Designing a minibinder against a DUF2524 protein

The target is a DUF2524 domain-containing protein from Jeotgalibacillus.

Target sequence: MATRDSVQHCLDHCEEAILSAQTEYDKASLQEHRNDEQFTQAQLQLEQAFMDLEKLMKSANEEQEDTLQRKKLKIQEMQNKMQVLRH

Starting binder: QRRRYNLSIEDLIRRVIRVIILILRLLRRGRYPGSLRKFLKEIIEEVLEYLDYVFNDTDDEYYSAIIRIIKEILKRILKIVD

Structure prediction before any mutation:
């Protein structure tokens, strides 16, 4: 069973990655001159958050799994938005 | 499917390959300051640790060989950024 503090830390980390990715997505959508570096770093931060969440999921109880699963879907949604924009 | 709480080994490999592609995109620029190097080092080390964990759980020779190749690629990239 994952600790309450480790779950909260993971959720906070995921949210930070999502907000950073949303910021870079918004800049790219407005056709501002943003270097690819920040956009790519945000994509990497989302992948890192996803992997941390998946590791924690292995030790989660049923309630923790539901909470982590909802956050995972938000990460995937943000990833899909960024892929469509770049494509 | 939607009740899966762990990545399948195929999904993990696909995501790690994406991580590698994104890292190489950043390195392609030819200039990477110390903060970027630290960021990439941390990500590579995390991926390597997770691959070691998954490797210990698989007996499939096909996936074991793929994981070894991926780890070698990551280790070489790590030497570049370290």
């Amino acid at each position: 069973m994952a600790t309450r503090d480790s779950v909260q830390h993971c959720l906070d980390h995921c949210e930070e990655a999502i907000l950073s990715a949303q910021t870079e997505y918004d800049k790219a959508s407005l056709q501002e001159h943003r270097n690819d570096e920040q956009f790519t770093q945000a994509q990497l931060q989302l992948e890192q958050a996803f992997m941390d969440l998946e590791k924690l999921m292995k030790s989660a109880n049923e309630e923790q799994e539901d909470t982590l699963q909802r956050k995972k879907l938000k990460i995937q949604e943000m990833q899909n938005k960024m892929q469509v924009l770049r494509h | 499917q939607r009740r899966r709480y762990n990545l399948s080994i195929e999904d993990l490999i696909r995501r790690v390959i994406r991580v590698i592609i994104l890292i190489l995109r950043l390195l392609r620029r030819g200039r990477y300051p110390g903060s970027l190097r630290k960021f990439l080092k941390e990500i590579i080390e995390e991926v390597l640790e997770y691959l070691d964990y998954v490797f210990n759980d698989t007996d499939d020779e096909y996936y074991s060989a793929i994981i070894r190749i991926i780890k070698e690629i990551l280790k070489r990239i790590l030497k570049i950024v370290d």

Every structure and binding effect here is predicted from computer-generated interfaces, and none is measured.

What is the verdict on L26→T with E46→R in the binder? Neutral, by prediction. Binder L26 rests against target E37, T40 and Q41, whereas the smaller threonine only grazes T40 and L44. At position 46, arginine keeps the contact with target Q48, loses the hydrogen bond to it, and turns a like-charge encounter with D52 into a salt bridge. Binder R25 also ceases to sit near target R86. Gains and losses may cancel, and the starting design remains the reference, the best so far against which each mutant is compared.

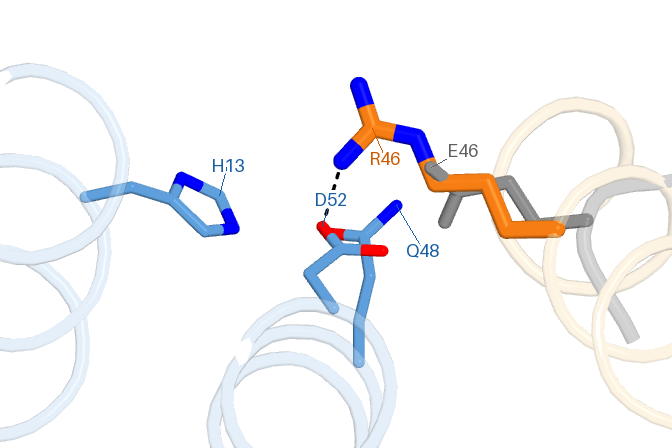
E46→R with target H13, Q48 and D52; in close-ups the old side chain is gray, the new one orange and the target's residues blue. Dashes in these pictures mark polar contacts in a single prediction; a bond that most other predictions lack is treated as absent in the text.

How would you rate D11→E with Y53→D? Beneficial, the prediction says. Binder position 11 has no lasting target contact either way, and aspartate at 53 gives up the tyrosine's contact with target K58. Elsewhere, binder I43 gains target Q48, binder Y50 moves from K55 to E54, and the like-charge approach of binder R25 to target R86 disappears. The binder may be settling a little differently, but neither replacement can be credited alone. Both are carried forward in the new reference.

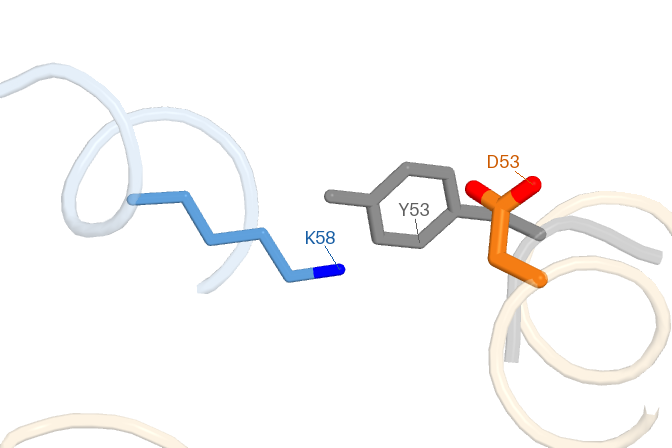
Y53→D with target K58.

Forgive a basic question, but what does R15→H do to affinity? It sharply reduces predicted affinity, and the mutant has no reliable bound arrangement. R15, in the binder's first helix, forms a salt bridge with target E47, lies against F50 and hydrogen-bonds to Q79. Histidine is shorter and mostly uncharged, so it probably cannot combine these jobs.

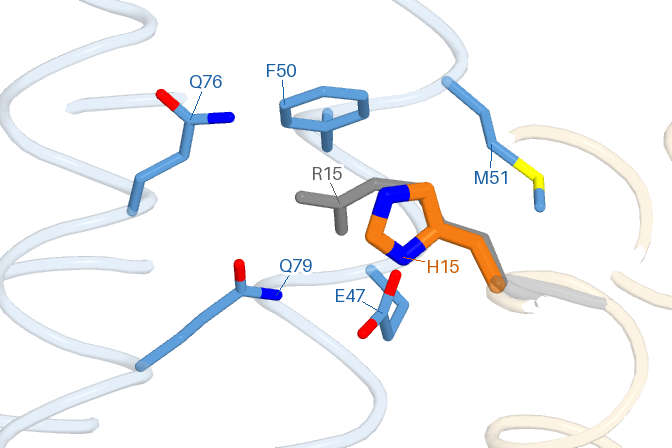
R15→H laid onto the reference pose, with target E47, F50, M51, Q76 and Q79.

Is E49→R harmful or helpful to the complex? Very harmful, as modelled. In the reference, E49 in the binder's second helix pairs with target K55. Arginine finds no steady partner, plausibly because it brings a positive charge toward a lysine. The binder shifts, losing the salt bridge from its R18 to target E47, along with the contacts of its I43 with Q48 and its Y50 with E54.

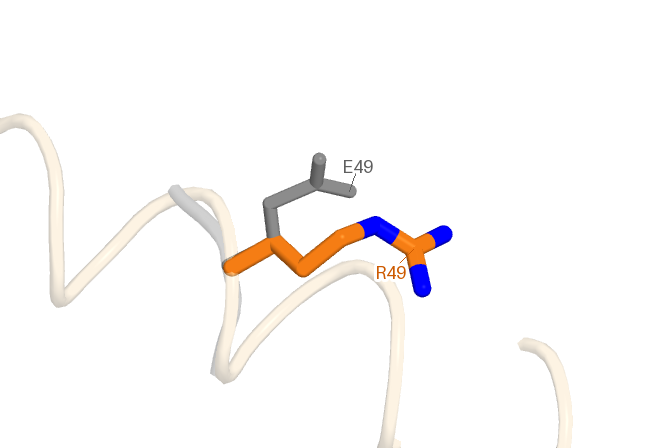
E49→R, with the old binder laid onto the new pose and no target residue close enough to draw.

And the verdict on R15→I with E49→D? Strongly detrimental in the prediction, with no dependable placement on the target. Isoleucine cannot reproduce the arginine's bonds to target E47 and Q79. Aspartate keeps the negative charge but has less reach toward target K55. Either change, or both, could be responsible.

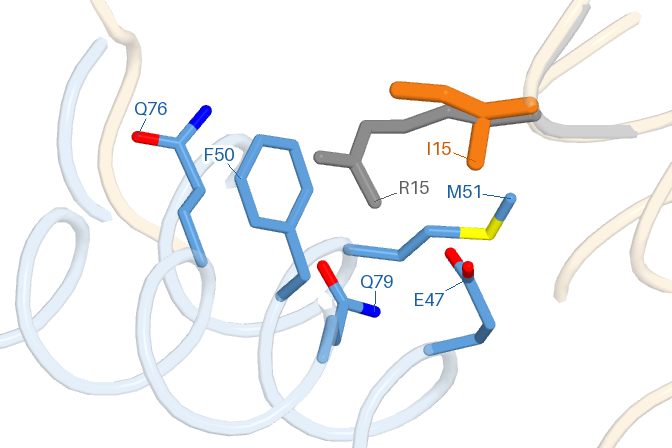
R15→I laid onto the reference pose, with target E47, F50, M51, Q76 and Q79.

How should we rate L7→R with R31→G? Very harmful, most likely, since the computed complex loses any well-defined arrangement. Binder L7 sits in a loop against target F50 and E54, while R31, in another loop, only brushes E37. The leucine's contact looks the greater loss, but glycine can loosen a loop, and this mutant cannot separate the effects.

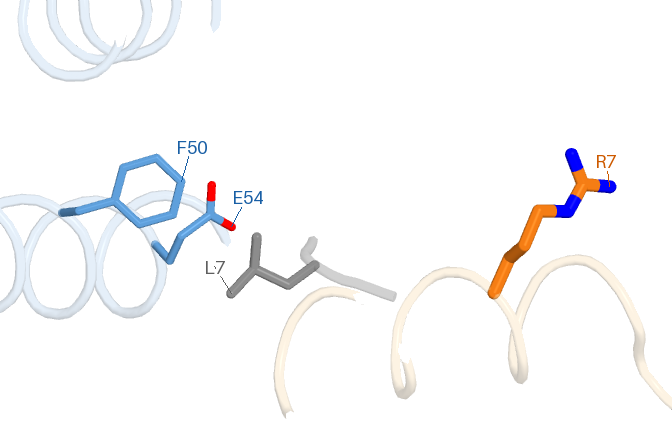
L7→R laid onto the reference pose, with target F50 and E54.

What does R25→K do to affinity? It greatly lowers the predicted affinity, leaving no convincing bound position. R25, in the binder's first helix, lies against target T40. Lysine preserves the charge but lacks arginine's broad, flat tip. That modest contact does not readily explain so large an effect.

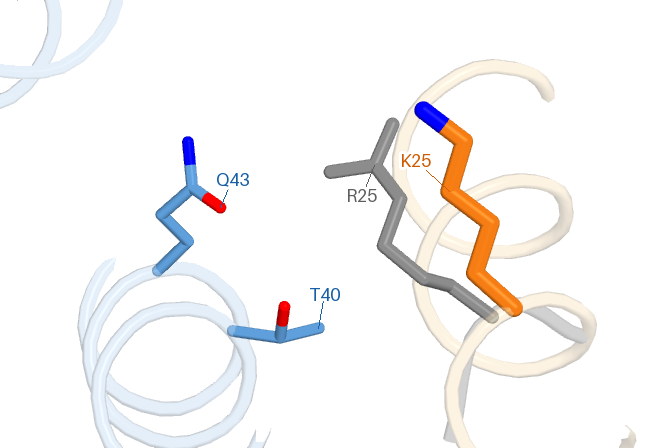
R25→K laid onto the reference pose, with target T40 and Q43.

Is L7→R on its own harmful or helpful? Predicted to be very harmful, again without a reliable complex. So this replacement is damaging even with binder R31 intact. Arginine might seem a good partner for target E54, but the inference is that a compact, nonpolar side chain against F50 matters more.

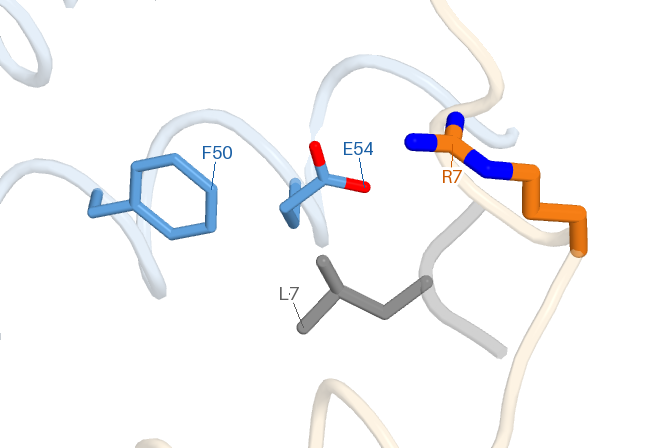
L7→R as a single replacement, laid onto the reference pose, with target F50 and E54.

What verdict would you give L22→I? Heavily detrimental, by computation. From the binder's first helix, L22 touches target T40, Q43 and L44, whereas isoleucine retains only L44. Binder Y5 gains a backbone hydrogen bond with target K72, and binder Y50 gains contact with K55, but these do not compensate. Leucine and isoleucine are the same size, so shape is the likely issue: branching nearer the backbone seems to fit this patch poorly.

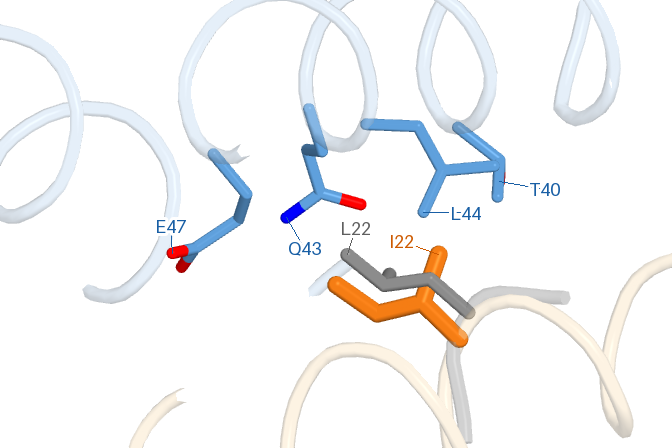
L22→I with target T40, Q43, L44 and E47.

How do you rate L22→F with V47→A? Very harmful, according to the prediction. Phenylalanine holds none of the leucine's contacts with target T40, Q43 and L44, and alanine in the second helix loses the valine's contact with target M51. The binder moves, taking its Y5 off target M57 and its L7 off E54. An oversized ring, a gap left by alanine, or both may be the cause.

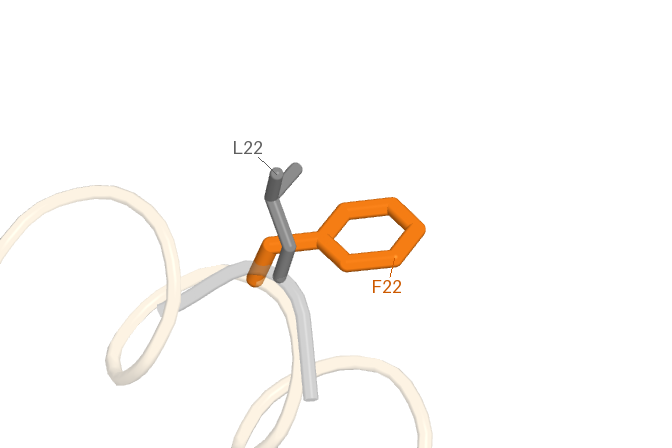
L22→F, with the old binder laid onto the new pose and no target residue close enough to draw.

Another simple question: what does V16→W do to affinity? Predicted affinity falls steeply, and no trustworthy pose emerges. V16, in the binder's first helix, only just reaches target M51. A light contact need not mean spare room, and tryptophan may crowd either the interface or the binder's own helices.

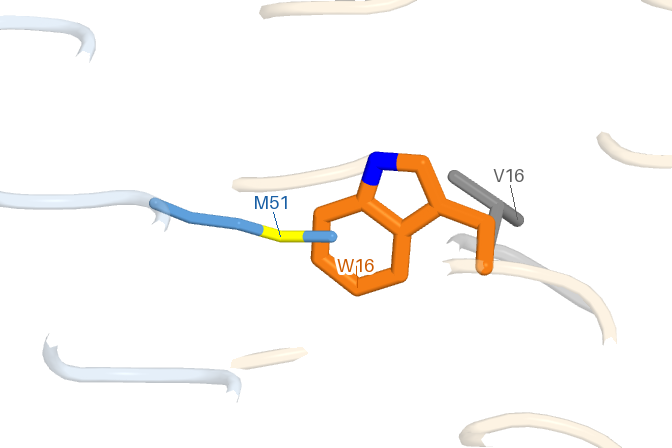
V16→W laid onto the reference pose, with target M51.

Does Y5→F harm or help the complex? Neither; it is predicted to be roughly neutral. Y5, in the loop near the binder's N-terminus, lies against target M57, E65 and Q69. Phenylalanine keeps M57 and Q69 but lets go of E65, suggesting that the hydroxyl adds little here. The reference keeps its tyrosine.

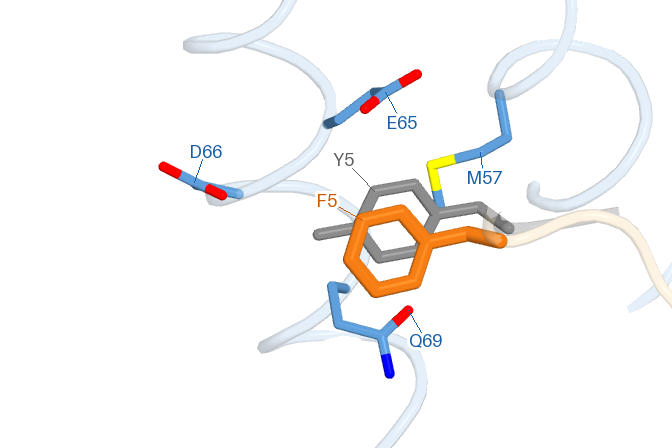
Y5→F with target M57, E65, D66 and Q69.

The verdict on I23→L? Neutral in the model. Both side chains reach from the binder's first helix to target L44, although binder Y50 loses its contact with target E54 in the mutant. Unlike neighbouring position 22, this site appears to accept either branching pattern. The reference is unchanged.

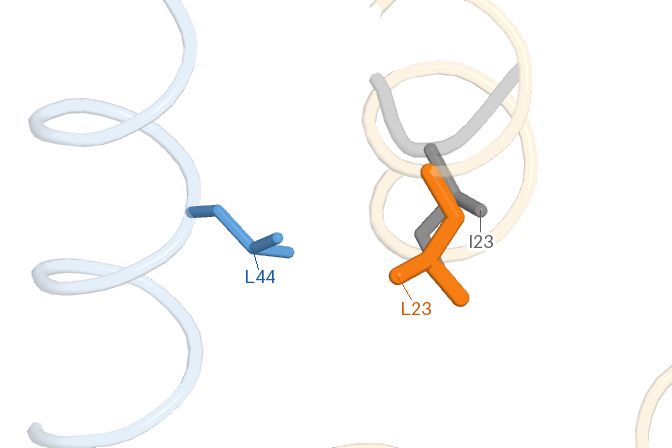
I23→L with target L44.

How would you judge R15→M with L40→F? Most likely very harmful, as the prediction yields no settled complex. Methionine is long and flexible, but has no charge for target E47 and cannot match arginine's hydrogen bond to Q79. Binder L40, in the second helix, merely skims target L44, and a ring there may add crowding. Their separate effects are unknown.

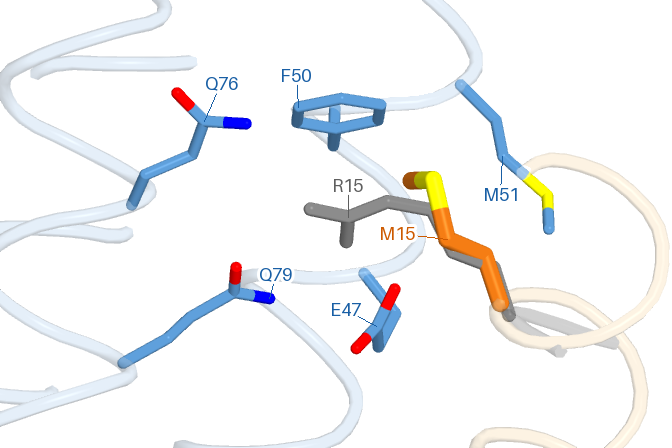
R15→M laid onto the reference pose, with target E47, F50, M51, Q76 and Q79.

What happens to affinity with R15→W and R29→H? It is predicted to drop sharply, with the binder's placement left uncertain. Tryptophan could in principle lie against target F50, but cannot form a salt bridge with E47. Histidine at 29 shortens a first-helix side chain that touches target E37. The result fits a need for arginine at 15, though it does not isolate that position.

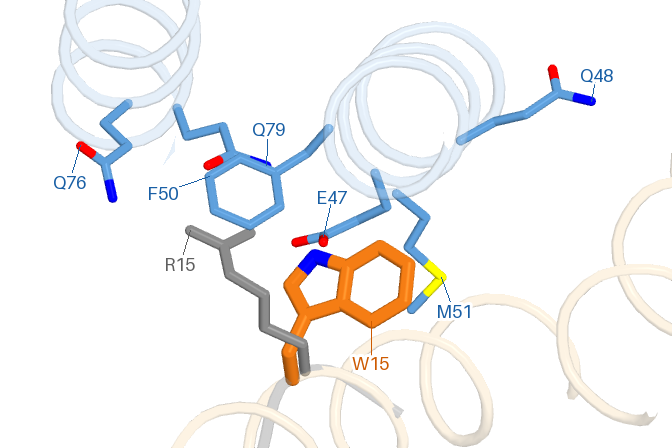
R15→W laid onto the reference pose, with target E47, Q48, F50, M51, Q76 and Q79.

Is V16→M with Y50→L harmful or helpful? Very harmful by prediction, with no credible docked arrangement. Methionine lengthens a binder side chain that only grazes target M51, while leucine removes the second-helix ring that covers M51 and E54. Crowding at 16 would agree with the tryptophan result, but losing the ring could matter as much.

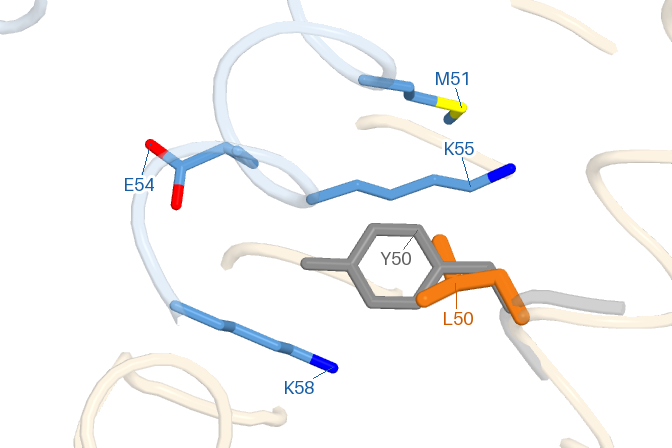
Y50→L laid onto the reference pose, with target M51, E54, K55 and K58.

What is the verdict on I43→V? Beneficial, as computed. Position 43, in the binder's second helix, touches target L44 and Q48 both before and after. Valine is smaller by a carbon and may sit more comfortably, but the unchanged contacts do not explain the gain. This mutant becomes the reference.

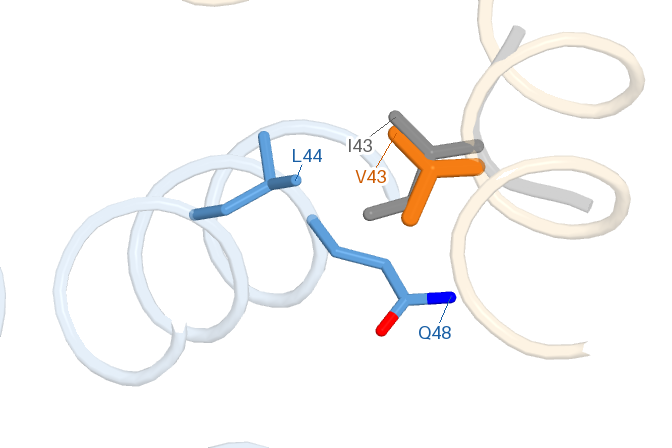
I43→V with target L44 and Q48.

The best design overall therefore carries D11→E, Y53→D and I43→V. It is predicted to bind better than the starting design, and its interface is modelled with confidence.

Final binder: QRRRYNLSIEELIRRVIRVIILILRLLRRGRYPGSLRKFLKEVIEEVLEYLDDVFNDTDDEYYSAIIRIIKEILKRILKIVD

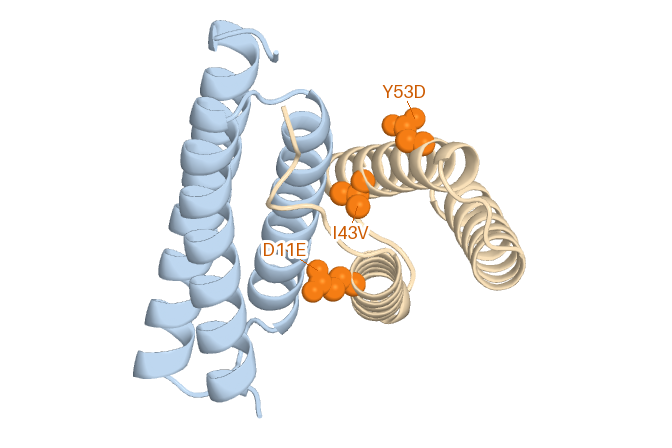
The whole final complex, with the target pale blue, the binder pale orange and the side chains that differ from the start as orange spheres.

So what does this target want from a binder? The predictions favor nonpolar side chains of the right shape along its helical face. Around target L44 lie binder V19, L22, I23, F39 and V43, with leucine preferred at 22, either leucine or isoleucine accepted at 23, and valine preferred to isoleucine at 43. Farther along, binder L7 covers target F50 and E54, L12 meets M51, and Y50 lies over M51 and E54.

They also favor matched charges beside that packing: arginine at binder 15 for target E47, F50 and Q79, and glutamate at 49 for target K55. Binder R18 also pairs with E47, and arginine is preferred to lysine at 25, beside target T40. In the final model, the binder's opening loop extends the interface, with R3 on target K58, R4 pairing with E65 and D66, and Y5 against E65 and Q69, where phenylalanine did about as well when tried.

The predictions argue against replacing binder R15, putting arginine at 7 or 49, or adding bulk at 16. They also warn against assuming that a conservative replacement is safe, since both L22→I and R25→K are computed to cost a great deal.